Q: What is the target, and where does the binder sit?

A: It is a PEP-CTERM protein-sorting domain-containing protein from Paraglaciecola sp. MB-3u-78, possibly just one domain of it. The binder, a 125-residue nanobody, sits on strands and loops that mix acidic and hydrophobic side chains. All structures and binding effects here are predictions and may be mistaken.

Q: Here are the sequences, numbered sequentially along each chain, with no antibody scheme.

Target: MFIRKTAHSKTAHSIIRRLLLLTLLSVSYSAKAVYIEYELNLVNGNTYQYDYTIFNDDIAAGIEEFAIFFDYNTTENLAVVASPAVWDSLVIQPDTGLPDDGLFDSLALASPISLGGSLGGFSVQFDWLGSNSGPVAQAFEVYNPSTFAVLASGSTLSSVPEPASLAMILIGLLLIKRQVVYSNNTTT

Starting nanobody: QVQLQESGGGTVQPGGSLKLSCSAAPESGVTIRAMGWFRQAPGQEREFVAGIYLRVGKTYYADSVKGRFTISRDNAMNAVYLQMNSVKAEDTAVYYCAAAAYNLGYGSVGGFTYWGQGTQVTVSS

What does V109F in CDR3 do?

A: It is predicted to be tolerated, and the starting design remains the current lead. Valine rests against the target's Phe69 and Tyr143; phenylalanine keeps Tyr143 but trades Phe69 for Ala67 and Leu103. One hydrophobic fit seems as good as the other.

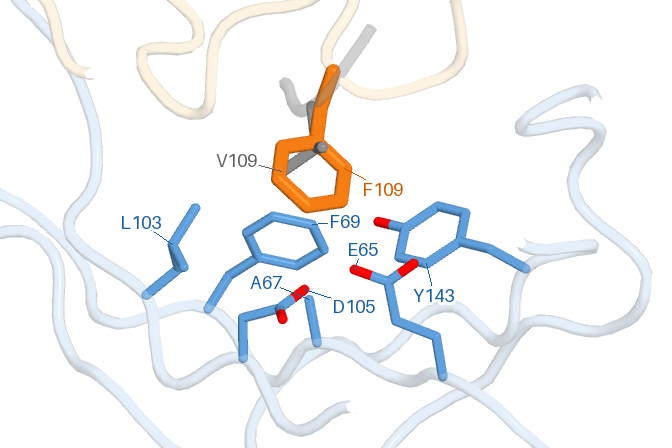
V109F near target Phe69 and Tyr143, with the old side chain gray, the new one orange and target residues blue. Only one of the repeated predictions is pictured each time, with dashes for its possible hydrogen bonds; some don't hold up in repeat predictions, and the text doesn't count them.

Q: What about Y60E in CDR2?

A: Computed binding goes down. Tyrosine lies against the target's Pro145 and Ser146. Glutamate hydrogen-bonds to Ser146 but leaves Pro145, as does the binder's Tyr53. Covering the proline probably matters more than the new bond.

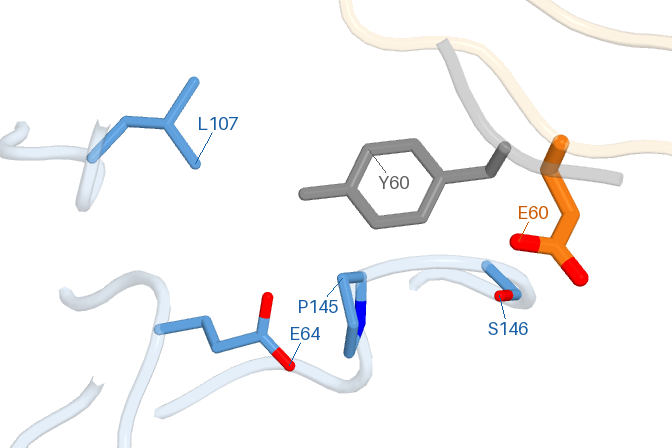
Y60E with target Pro145 and Ser146.

Q: And K58D, in the same loop?

A: It is predicted to be severely damaging. Lysine forms a salt bridge with the target's Glu64 and a hydrogen bond to the Ala108 backbone; aspartate only grazes Leu107. The binder shifts, and its Arg33 loses a salt bridge to target Glu65. Repulsion from Glu64 is a likely cause.

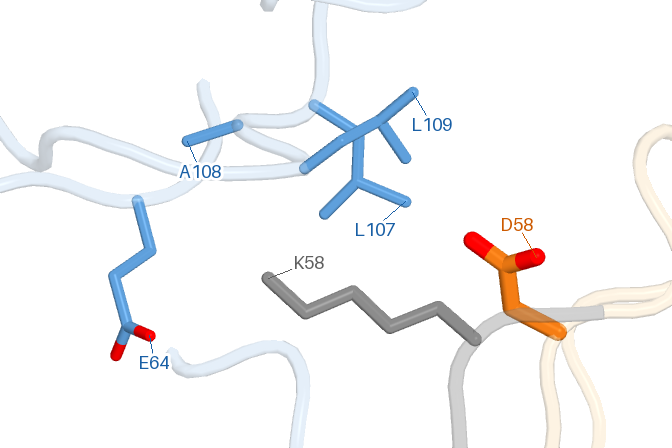
K58D with target Glu64, Leu107 and Ala108.

Q: How does N103E in CDR3 fare?

A: This variant is inferior by the score. Both side chains merely brush the target's Asp100, while the binder's Thr31 loses contact with target Ile92. The contacts explain little, though neighboring negative charges may repel.

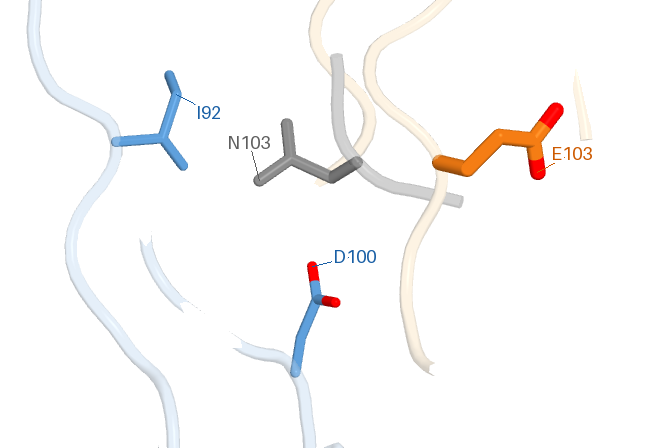
N103E with target Ile92 and Asp100.

Q: What happens with Y106W in CDR3?

A: Computed binding goes down sharply. Tyrosine hardly reaches the target's Asp101, whereas tryptophan leans on Pro99, and the binder's Tyr102 gains a hydrogen bond to target Asp105. These added contacts leave the drop unexplained.

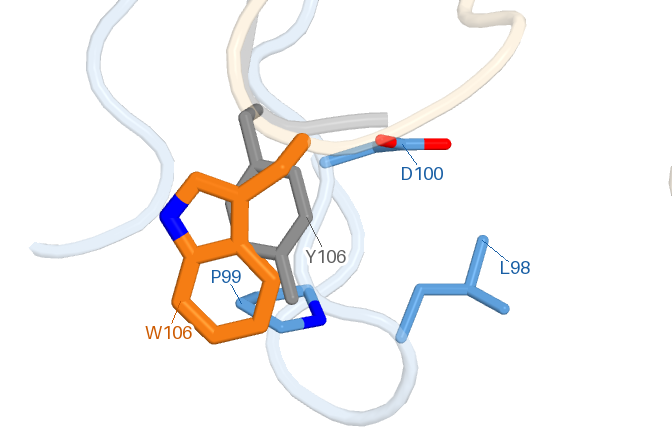
Y106W with target Leu98, Pro99 and Asp100.

Q: What of R55Y in CDR2?

A: By the score, it is far inferior. Arginine pairs with the target's Asp88, hydrogen-bonds to the Ser89 backbone and touches Leu90. Tyrosine offers only packing, against Leu90 and Ile92, and the binder moves. Hydrophobic contact apparently cannot replace the charge pair.

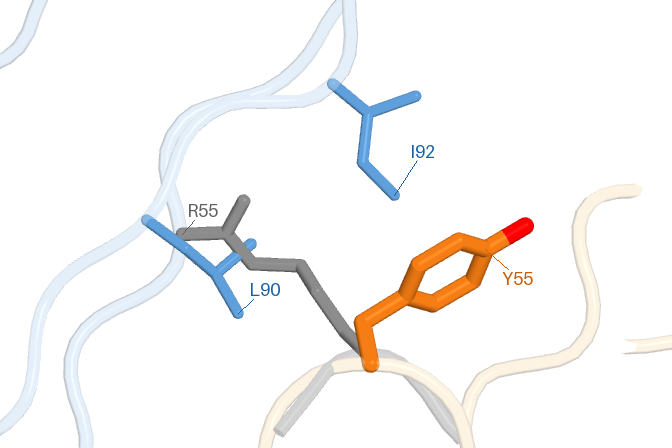
R55Y with target Leu90 and Ile92, the old binder overlaid on the new pose.

Q: What does G105F in CDR3 do?

A: Computed binding goes up, and this variant becomes the current lead. The backbone hydrogen bond to the target's Asp100 survives, and the new ring settles against Leu98. It probably buries hydrophobic surface that glycine, lacking a side chain, leaves exposed.

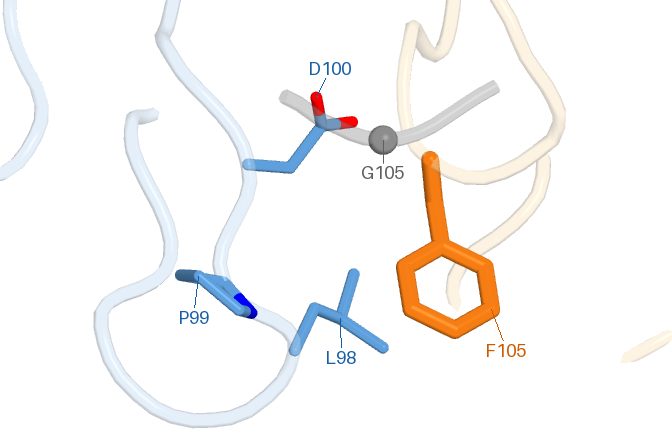
G105F with target Leu98, Pro99 and Asp100.

Q: With that carried forward, how does Y102N in CDR3 compare?

A: The substitution is predicted to be highly damaging. Tyrosine lies across the target's Leu90, Ile92 and Asp105, and with asparagine no reliable binding arrangement emerges. A small polar side chain presumably cannot cover this largely hydrophobic patch.

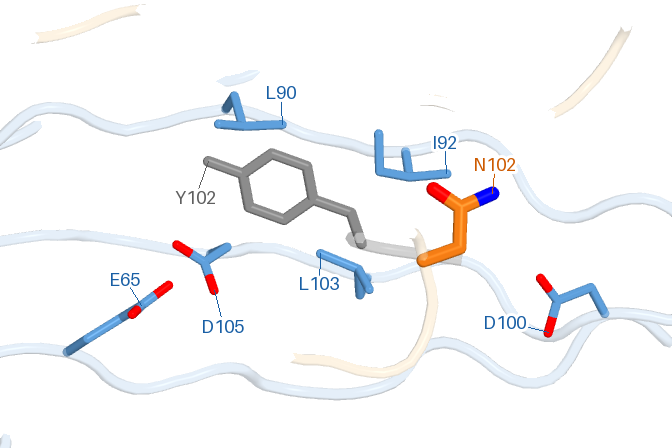
Y102N overlaid on the earlier pose, with target Leu90, Ile92 and Asp105.

Q: And Y102D?

A: Computed binding again goes far down, with the binder's placement uncertain. Aspartate also gives up the ring's packing, and would bring negative charge near the target's Asp105.

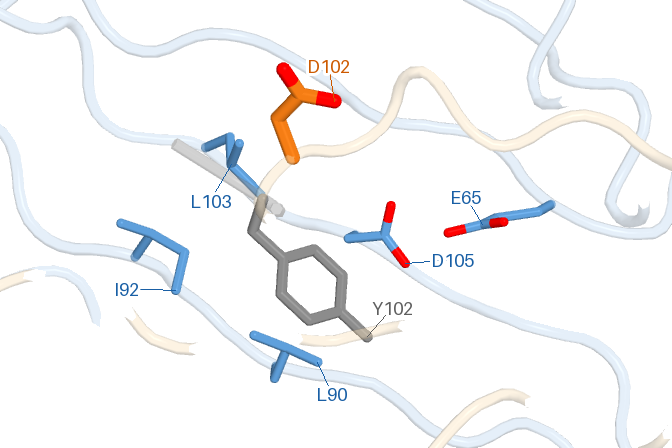
Y102D overlaid on the earlier pose, with target Leu90, Ile92 and Asp105.

Q: What about Y60L in CDR2?

A: It is much inferior by the score. In the current lead, this tyrosine hydrogen-bonds to the target's Glu64 besides covering Pro145 and Ser146. With leucine, the complex cannot be placed dependably. Taken with the glutamate variant, this suggests that the position needs both ring and hydroxyl.

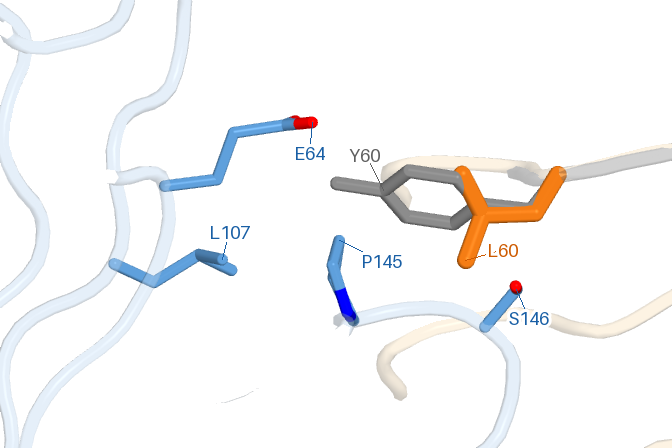
Y60L overlaid on the earlier pose, with target Glu64, Pro145 and Ser146.

Q: How does G110F in CDR3 fare?

A: Computed binding goes down steeply. Glycine just skims the target's Thr147 and Phe148, and phenylalanine finds no consistent contact. The binder shifts, its Tyr53 losing a hydrogen bond to the target's Pro145 backbone. The loop may need glycine's small size or flexibility.

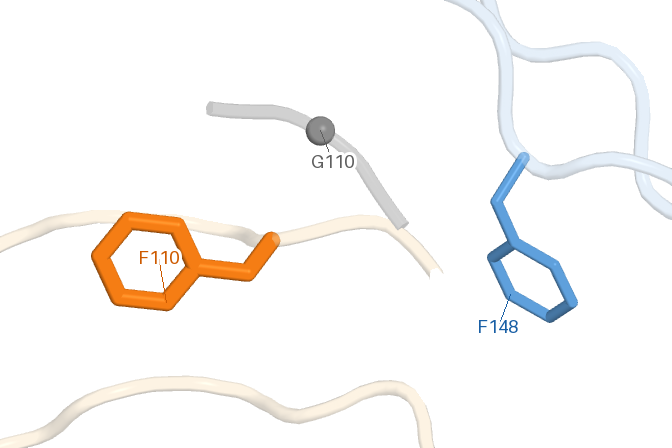
G110F with target Phe148.

Q: What happens with R33Y in CDR1?

A: The change is predicted to be very damaging. Arginine makes a salt bridge with the target's Glu65 while lying against Tyr143 and Phe148. Tyrosine yields no trustworthy pose, plausibly because it cannot balance Glu65's charge.

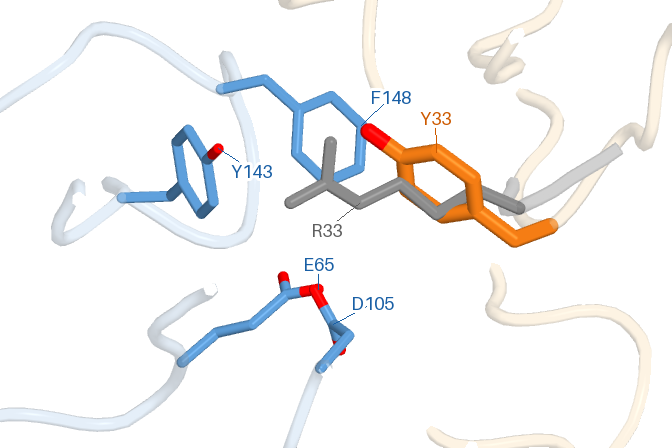
R33Y overlaid on the earlier pose, with target Glu65, Tyr143 and Phe148.

Q: And L104S in CDR3?

A: It is predicted to be advantageous and joins G105F in the current lead. Leucine touches the target's Phe69 and bonds through its backbone to Asp100. Serine leaves Phe69, keeps that bond and adds another from its hydroxyl to Asp100.

The binder's Asn103 now also hydrogen-bonds to target Asp100, while its Val109 takes up Phe69 and forms a backbone bond to Glu141. The smaller, polar residue may let the loop seat better.

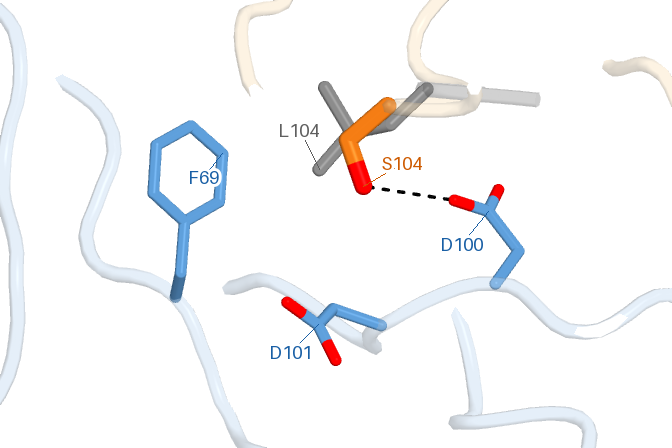
L104S with target Phe69, Asp100 and Asp101.

Q: What does S108G in CDR3 do to that design?

A: The variant is inferior by the score. Serine hydrogen-bonds to the target's Glu141, whereas glycine holds no lasting contact. The binder's Val109 also loses its bond to Glu141, and its Phe105 leaves target Leu98, so the serine likely steadies the loop.

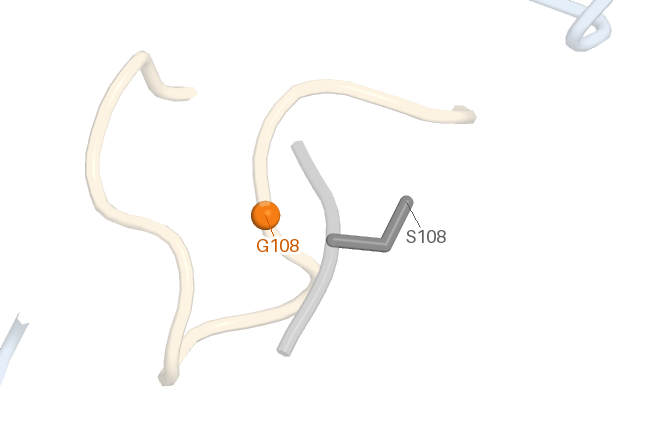
S108G, with the old binder overlaid on the new pose and no target residue close enough to draw.

Q: How about Y102V in CDR3?

A: Computed binding goes down heavily. The tyrosine here spans the target's Leu90, Ile92, Leu103 and Asp105, and valine gives no credible pose. Since asparagine and aspartate fare badly too, the ring's reach seems necessary, beyond hydrophobicity alone.

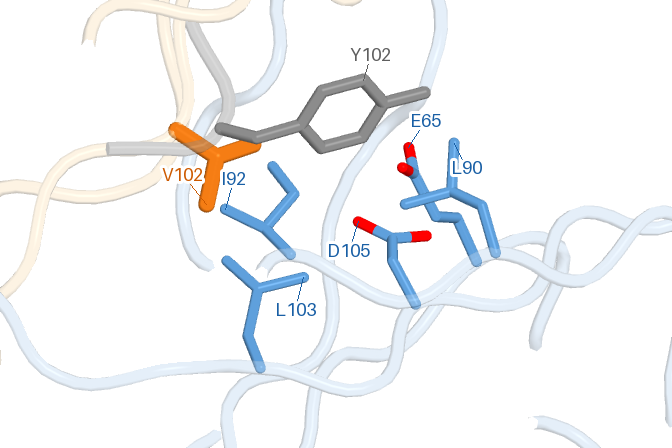
Y102V with target Leu90, Ile92, Leu103 and Asp105.

Q: And G110D in CDR3?

A: It is predicted to be strongly damaging. Glycine now sits lightly beside the target's Glu141, Tyr143, Phe148 and Val150; aspartate only brushes Thr147, Phe148 and Ala149. The binder's Gly111 loses its backbone hydrogen bond with target Phe148. As with phenylalanine, adding a side chain appears to disturb the loop.

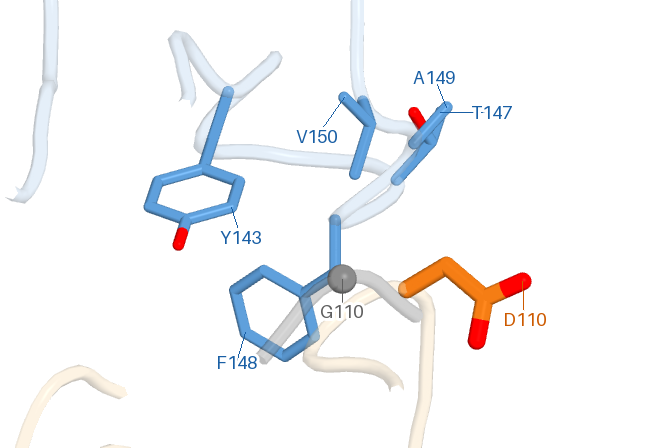
G110D with target Thr147, Phe148 and Ala149.

Q: Which design is best overall?

A: The one carrying G105F and L104S, which is far superior to the start by the score and has a confidently predicted interface.

Final nanobody: QVQLQESGGGTVQPGGSLKLSCSAAPESGVTIRAMGWFRQAPGQEREFVAGIYLRVGKTYYADSVKGRFTISRDNAMNAVYLQMNSVKAEDTAVYYCAAAAYNSFYGSVGGFTYWGQGTQVTVSS

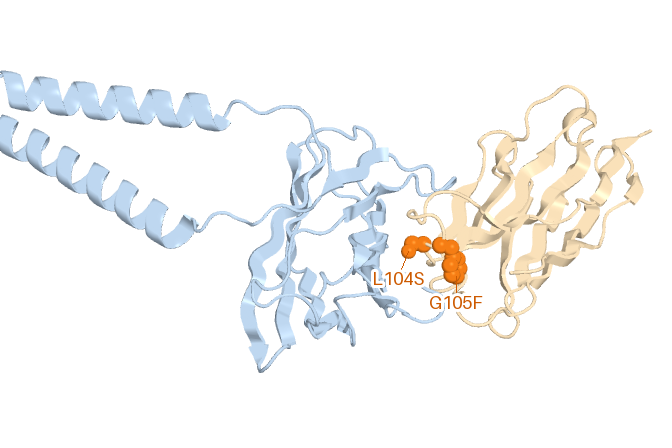
The final complex, target pale blue and binder pale orange, with side chains that differ from the start as orange spheres.

Q: What does this target want from a binder?

A: The predictions favor positive side chains facing its acids: the binder's Arg33, Arg55 and Lys58 against target Glu65, Asp88 and Glu64. They favor aromatic rings over its hydrophobic patches: binder Tyr102 on target Leu90 and Ile92, Tyr60 on Pro145, and Phe105 on Leu98. Small hydrogen-bond donors suit binder positions 104 and 108, facing target Asp100 and Glu141, while position 109 accepts valine or phenylalanine.

They argue against removing those positive charges, shrinking either of those tyrosines, putting tryptophan at binder position 106 or giving Gly110 a side chain. Every acidic substitution tried against this acid-rich site lowers computed binding.